# Tuning a nanobody against a SnoaL-like protein

Target, a SnoaL-like domain-containing protein from Actinomycetes: MTAPARTDAPLGTAGPARPASWQVQAEVQDFYARQMRLLDEGRAEEWAETFTEDGVFAQNVKPEPWRGRAEIAARMRVGLDRLAARPVTRRHWLGMLIVDEGEEPGTWRCRFYALVFEVPDGGDPRPHLSAPGEDLLVRGEDGRLRIRHRLVEHDGAV

Starting nanobody: QVQLQESGGGLVQPGGSLRLSCTASESISSLYSMGWYRQISGKERELVARIIMGSGETDYSDSVKGRFTITRDNTKNTVYLQMNSLKRGDTAVYYCNADKPGVFGFYEIWGQGTQVTVSS

The two are predicted to dock like this:
Amino acid sequence: MTAPARTDAPLGTAGPARPASWQVQAEVQDFYARQMRLLDEGRAEEWAETFTEDGVFAQNVKPEPWRGRAEIAARMRVGLDRLAARPVTRRHWLGMLIVDEGEEPGTWRCRFYALVFEVPDGGDPRPHLSAPGEDLLVRGEDGRLRIRHRLVEHDGAV
Amino acid sequence: QVQLQESGGGLVQPGGSLRLSCTASESISSLYSMGWYRQISGKERELVARIIMGSGETDYSDSVKGRFTITRDNTKNTVYLQMNSLKRGDTAVYYCNADKPGVFGFYEIWGQGTQVTVSS
């Protein structure tokens, strides 16, 4: 009862990115679709549950990252309440996904373009914002994907 | 990144008037809101006046209602705070503030502040 040894893997080198299996890629797409629906429906606390308890959400337009699920929820609640006061619907799309295996088992690195459409009351949908982003995704013991680290870099920011 | 430049602060006697200006480095029609906060020495920053760019709706703290008026000039990318009937309690550093929609939520942009001193 012997498994083949993997003696030829380069030690400590960053090899070429290894794409996730097609099943994981589909799972990540579904995860983002559900996550964006929570955000667009104003469900800040449920949206924050898609982060790990120690999750980090960094944006280049913020002076400090948000650290931990509780802070992420509280700060997003403020933002979503402001959006709800506007006569505009926002819809988030995360697309152009590049999902690669992470360095640890059960982790993945996903790069995406975020696209936000706005639909003014009585008006037509229009593109509003786009930004690249990158997530470190992990699978918990409960089998669910969660974000351990999200970075979003808004265009035109320093 | 949007930058905000305040001007118009200074020393004024009680009952006097000042007009503050805040000019943005990009079109203010792209912002969610602009406004003014103030920090009275020893206290936390508090809202003074705000205008929502999409609707034109304004919001004032109770302490300035009827005395202060916020307006905008989209062609100059500038928001103004007209401060009339000034009182000693209005002495503070006044900060221009803007909220810009981000991909996820909003983020705030602050000016450097301008001092208003009401003293006889």

The site combines a hydrophobic pocket, lined by target residues such as M36, L39 and F57, with a helix bearing R82 and a loop bearing V61 and K62. The nanobody reaches it mainly through CDR3. Numbering runs sequentially along each chain, not by an antibody scheme.

Every structure and binding effect here is computed, not measured. Each variant mutates the template, meaning the best design so far, and is compared with it.

## The pocket and the CDR3 tip

Problem: Is the interaction with the target likely to be reinforced by V103Y/F104T in CDR3?

Solution: No, it is likely to be badly undermined. In the template, binder V103 hydrogen-bonds through its backbone to target R90, H92 and H154, while F104 rests against target M36, L39, F57, H92, R150 and V152. The variant has no reliable pose. Tyrosine may crowd its position and threonine may underfill the pocket, but their effects cannot be separated.

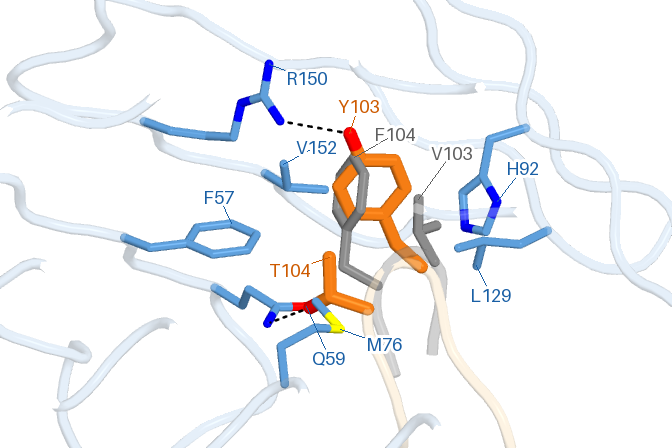
V103Y/F104T near target F57, H92 and V152, with old side chains gray, new ones orange and target residues blue. Throughout, dashed lines are the polar contacts of just the one model drawn; some don't hold up in repeat predictions, and the text doesn't count them.

Problem: Is F104L alone a favourable change for binding?

Solution: No, it is predicted to be very unfavourable. Leucine keeps the hydrophobic character, yet the model cannot place this nanobody with confidence. The pocket around target M36, L39 and F57 probably needs the size and flat face of a ring.

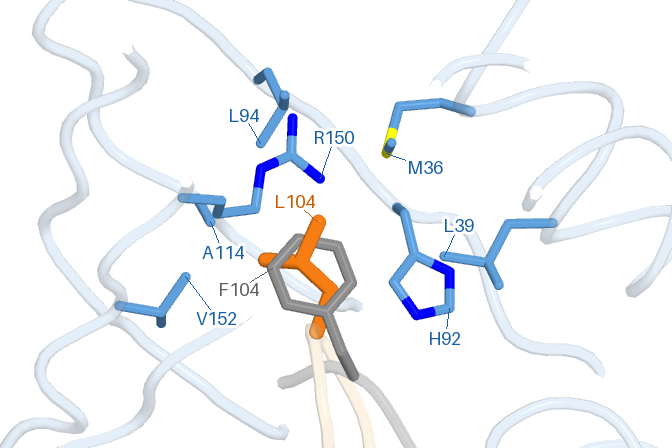
F104L among target M36, L39, H92 and V152.

Problem: Does binding get worse or better with G105P, one step along CDR3?

Solution: Much worse, most likely. Binder G105 only grazes target M76 and R90, but with proline no dependable pose emerges. Glycine may permit a tight fit or a backbone turn that proline cannot reproduce.

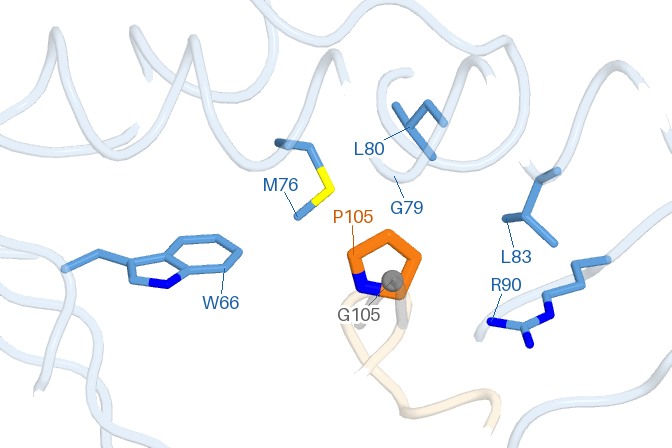
G105P near target M76, L83 and R90.

Problem: Would G105F be expected to strengthen the interaction?

Solution: No, it likely weakens it. A ring could in principle extend glycine's faint contact with target M76, but the pose becomes uncertain. This again suggests that the position depends on being small or flexible.

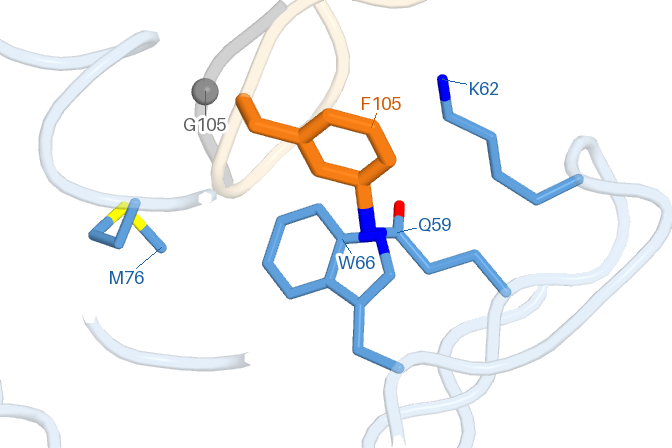
G105F near target Q59, K62, W66 and M76.

## The loop around target K62

Problem: Is Y107R, also in CDR3, favourable for binding?

Solution: No, the prediction is unfavourable. Binder Y107 lies against target V61 and K62, where its ring can cover nonpolar carbon atoms. Arginine removes the ring and could bring a positive charge near the lysine; no convincing pose is found.

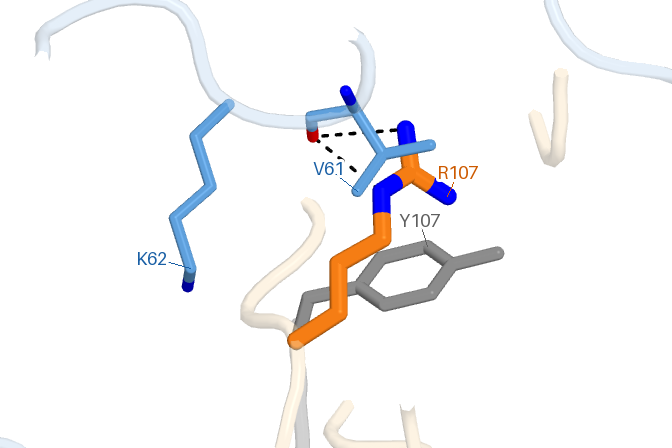
Y107R beside target V61 and K62.

Problem: With the opposite charge, Y107E, does binding improve or decline?

Solution: It most likely declines. Glutamate might pair with target K62, but this variant also lacks a trustworthy pose. Since both charges fare poorly, the lost aromatic packing is the simpler explanation. The starting design remains the template.

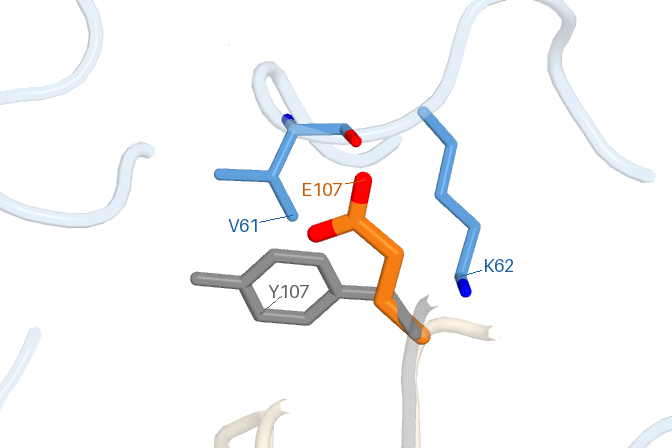
Y107E beside target V61 and K62.

## The helix, the pocket and its rim

Problem: Is F106I in CDR3 likely to reinforce the interaction?

Solution: Yes, it likely does, and it joins the template. Binder F106 leans on target R82, whereas isoleucine reaches G79 and L83 as well, keeping the backbone hydrogen bond to target K62. The compact, branched side chain seems to fit the helix more closely, even though binder F104 loses touch with target R150.

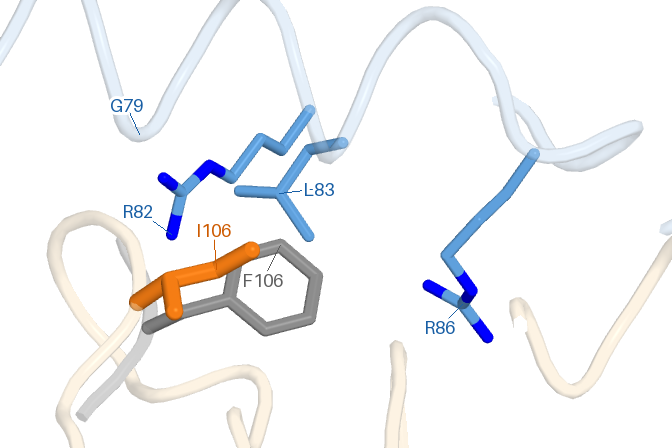
F106I against target G79, R82 and L83.

Problem: Is F104M a favourable change on this new template?

Solution: No, it is computed to be unfavourable. Methionine still meets target M36, L39 and F57, but gives up H92 and V152. The pose shifts, with binder Y32 leaving target R82 for E118 and H128. Like leucine, a flexible hydrophobic chain appears to be a poor substitute for the ring.

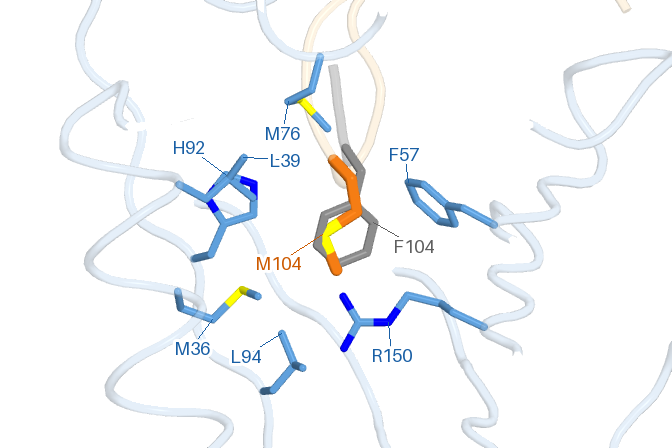
F104M among target M36, L39, F57 and H92.

Problem: Does P101E in CDR3 make binding worse or better?

Solution: Better, most likely, so it is carried forward. Proline rests on target L83. Glutamate instead forms a salt bridge with target R90, hydrogen-bonds to H128 and lies against H128 and L129, suggesting that this polar rim welcomes an acid.

The pose also shifts. Binder Y37 gains a hydrogen bond to target R82, while binder G102 loses its backbone bond to target R90 and binder R50 comes near the like charge of R82. The salt bridge may therefore be only part of the gain.

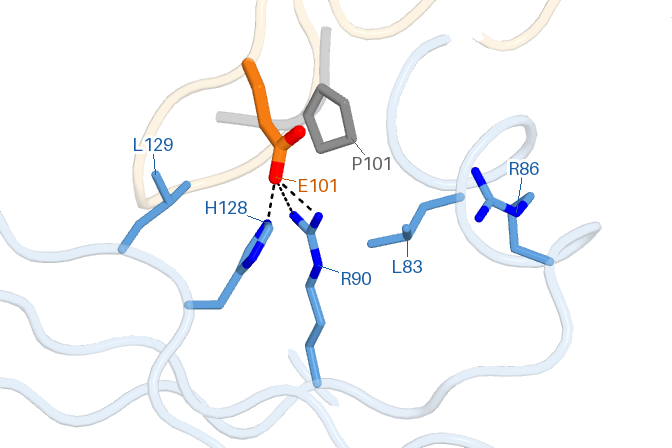
P101E near target R90, H128 and L129.

Problem: Is the interaction likely to be strengthened by I106R?

Solution: No, it is likely to be severely weakened. In the template, binder I106 sits against target G79 and L83; with arginine, the model settles on no credible pose. A long, charged side chain probably suits neither this nonpolar patch nor the neighbouring target R82.

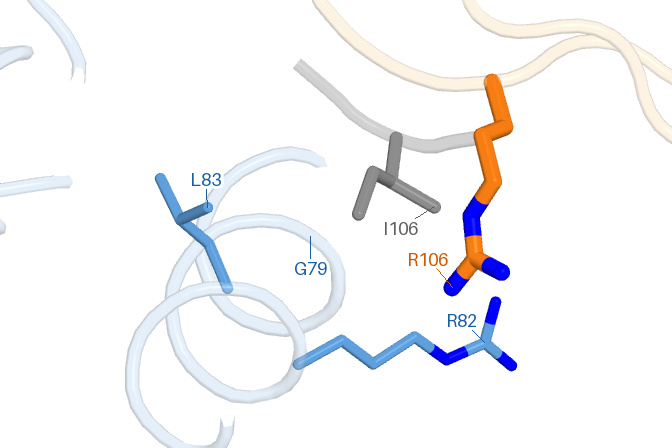
I106R near target G79, R82 and L83.

## Between the loop and the helix

Problem: Does G105D favour binding?

Solution: No, it is predicted to harm it. Glycine has no consistent target contact here, whereas aspartate hydrogen-bonds to target Q59, forms a salt bridge with K62 and touches W66 and M76. However, binder Y107 loses its own hydrogen bond to Q59, and binder F104 trades target W47 for H92. Burying a charge or restricting the backbone may cost more than the new contacts return.

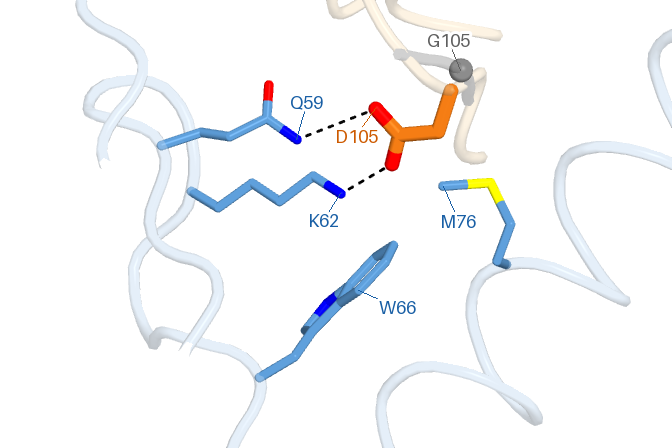
G105D among target Q59, K62, W66 and M76.

Problem: Is binding worse or better with the CDR3 pair G105D/E108D?

Solution: Worse, most likely. D105 makes the same contacts as before. The shorter acid at binder position 108 keeps the salt bridge to target R82 but no longer reaches V78, and binder Y37 loses its hydrogen bond to R82. G105D already fares worse alone, so the effect of E108D is unclear.

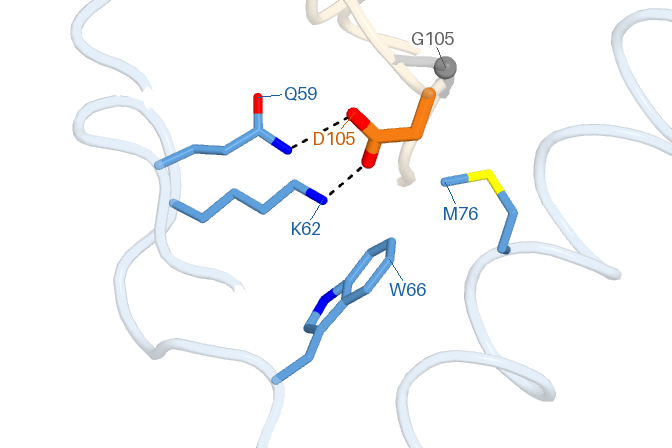
G105D in the G105D/E108D variant, near target Q59, K62, W66 and M76.

## CDR1, CDR2 and CDR3 around the helix

Problem: Is Y32F/I52Y, in CDR1 and CDR2 respectively, likely to reinforce the interaction?

Solution: Yes, reinforcement is likely, and both mutations enter the template. Binder Y32 contacts target R86, while phenylalanine spreads across R82, L83 and R86. Position 52 stays peripheral, with isoleucine brushing target R86 and tyrosine brushing R82 and A85. Binder R50 also gains packing against target R82. Better coverage of the helix is a plausible cause, but neither mutation is tested alone.

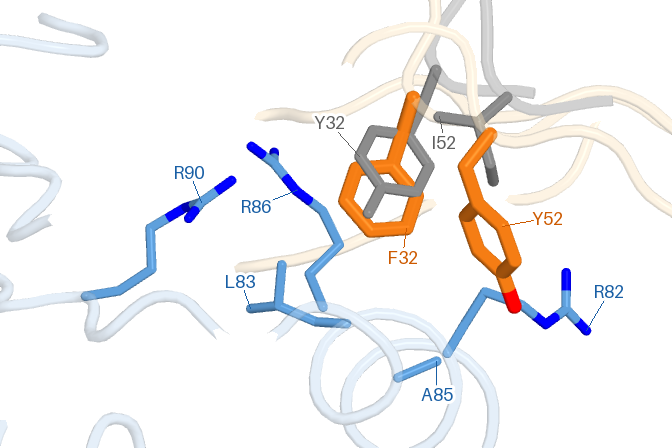
Y32F/I52Y near target R82, L83, A85 and R86.

Problem: On this updated template, is G105D a favourable change?

Solution: No, the prediction is again unfavourable. Aspartate engages target Q59, K62, W66 and M76, where glycine has no lasting contact. Binder Y107 loses target W66, and binder E101 loses target L129. As before, the added side chain seems to compete with its neighbour for the same surface.

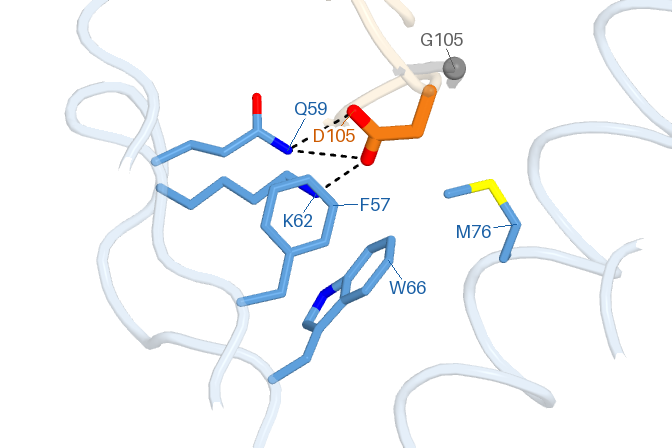
G105D near target F57, Q59, K62 and W66.

Problem: Does binding get worse or better with S33T/G105D, spanning CDR1 and CDR3?

Solution: Far worse, most likely. Binder S33 has no regular target contact, and threonine only skims target R82. D105 repeats its usual contacts, while binder F104 loses target W47, binder R50 loses its packing on R82, and binder E101 approaches the like charge of target E118. The drop exceeds that of G105D alone, which suggests that S33T adds a cost in this pairing, though its own faint contact does not explain why.

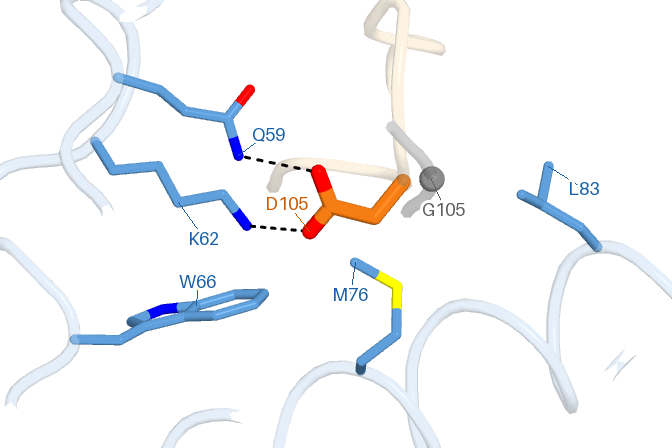
G105D in the S33T/G105D variant, near target Q59, K62, W66 and M76.

## What this target wants from a binder

The best design carries Y32F/I52Y/P101E/F106I. It is predicted to bind far better than the starting nanobody, with a confidently modelled interface.

Its sequence: QVQLQESGGGLVQPGGSLRLSCTASESISSLFSMGWYRQISGKERELVARIYMGSGETDYSDSVKGRFTITRDNTKNTVYLQMNSLKRGDTAVYYCNADKEGVFGIYEIWGQGTQVTVSS

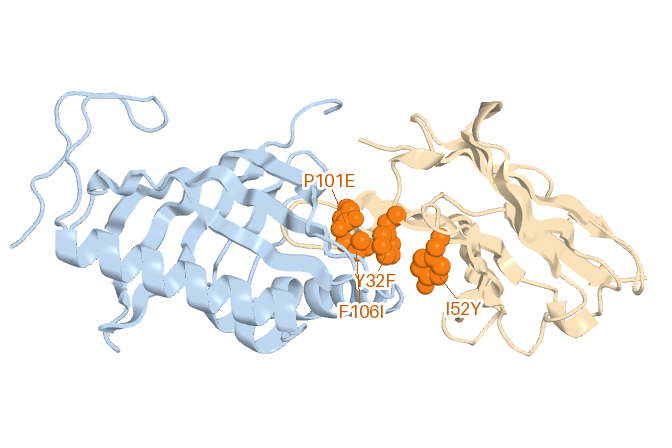
The final complex, with the target pale blue, the binder pale orange and side chains that differ from the start as orange spheres.

The predictions favour an interface carried by CDR3, with phenylalanine at binder position 104 filling the pocket of target M36, L39, W47, F57 and F112. Beside it, binder V103 supplies backbone hydrogen bonds to target H92 and H154, although it is never varied alone. Position 105 does best as glycine, 106 as a compact hydrophobe against target G79 and L83, and 107 as tyrosine against the target's Q59, V61, K62 and W66.

Around that core, the models favour an acid at binder position 101, facing target R90 and H128, and retain salt bridges from binder D99 and E108 to target R82. Binder F32 and Y52 are favoured as a pair, with F32 covering the helix.

The predictions argue against replacing the ring at 104, putting a charge at 107 or arginine at 106, and adding a side chain at 105, even one that makes attractive new contacts.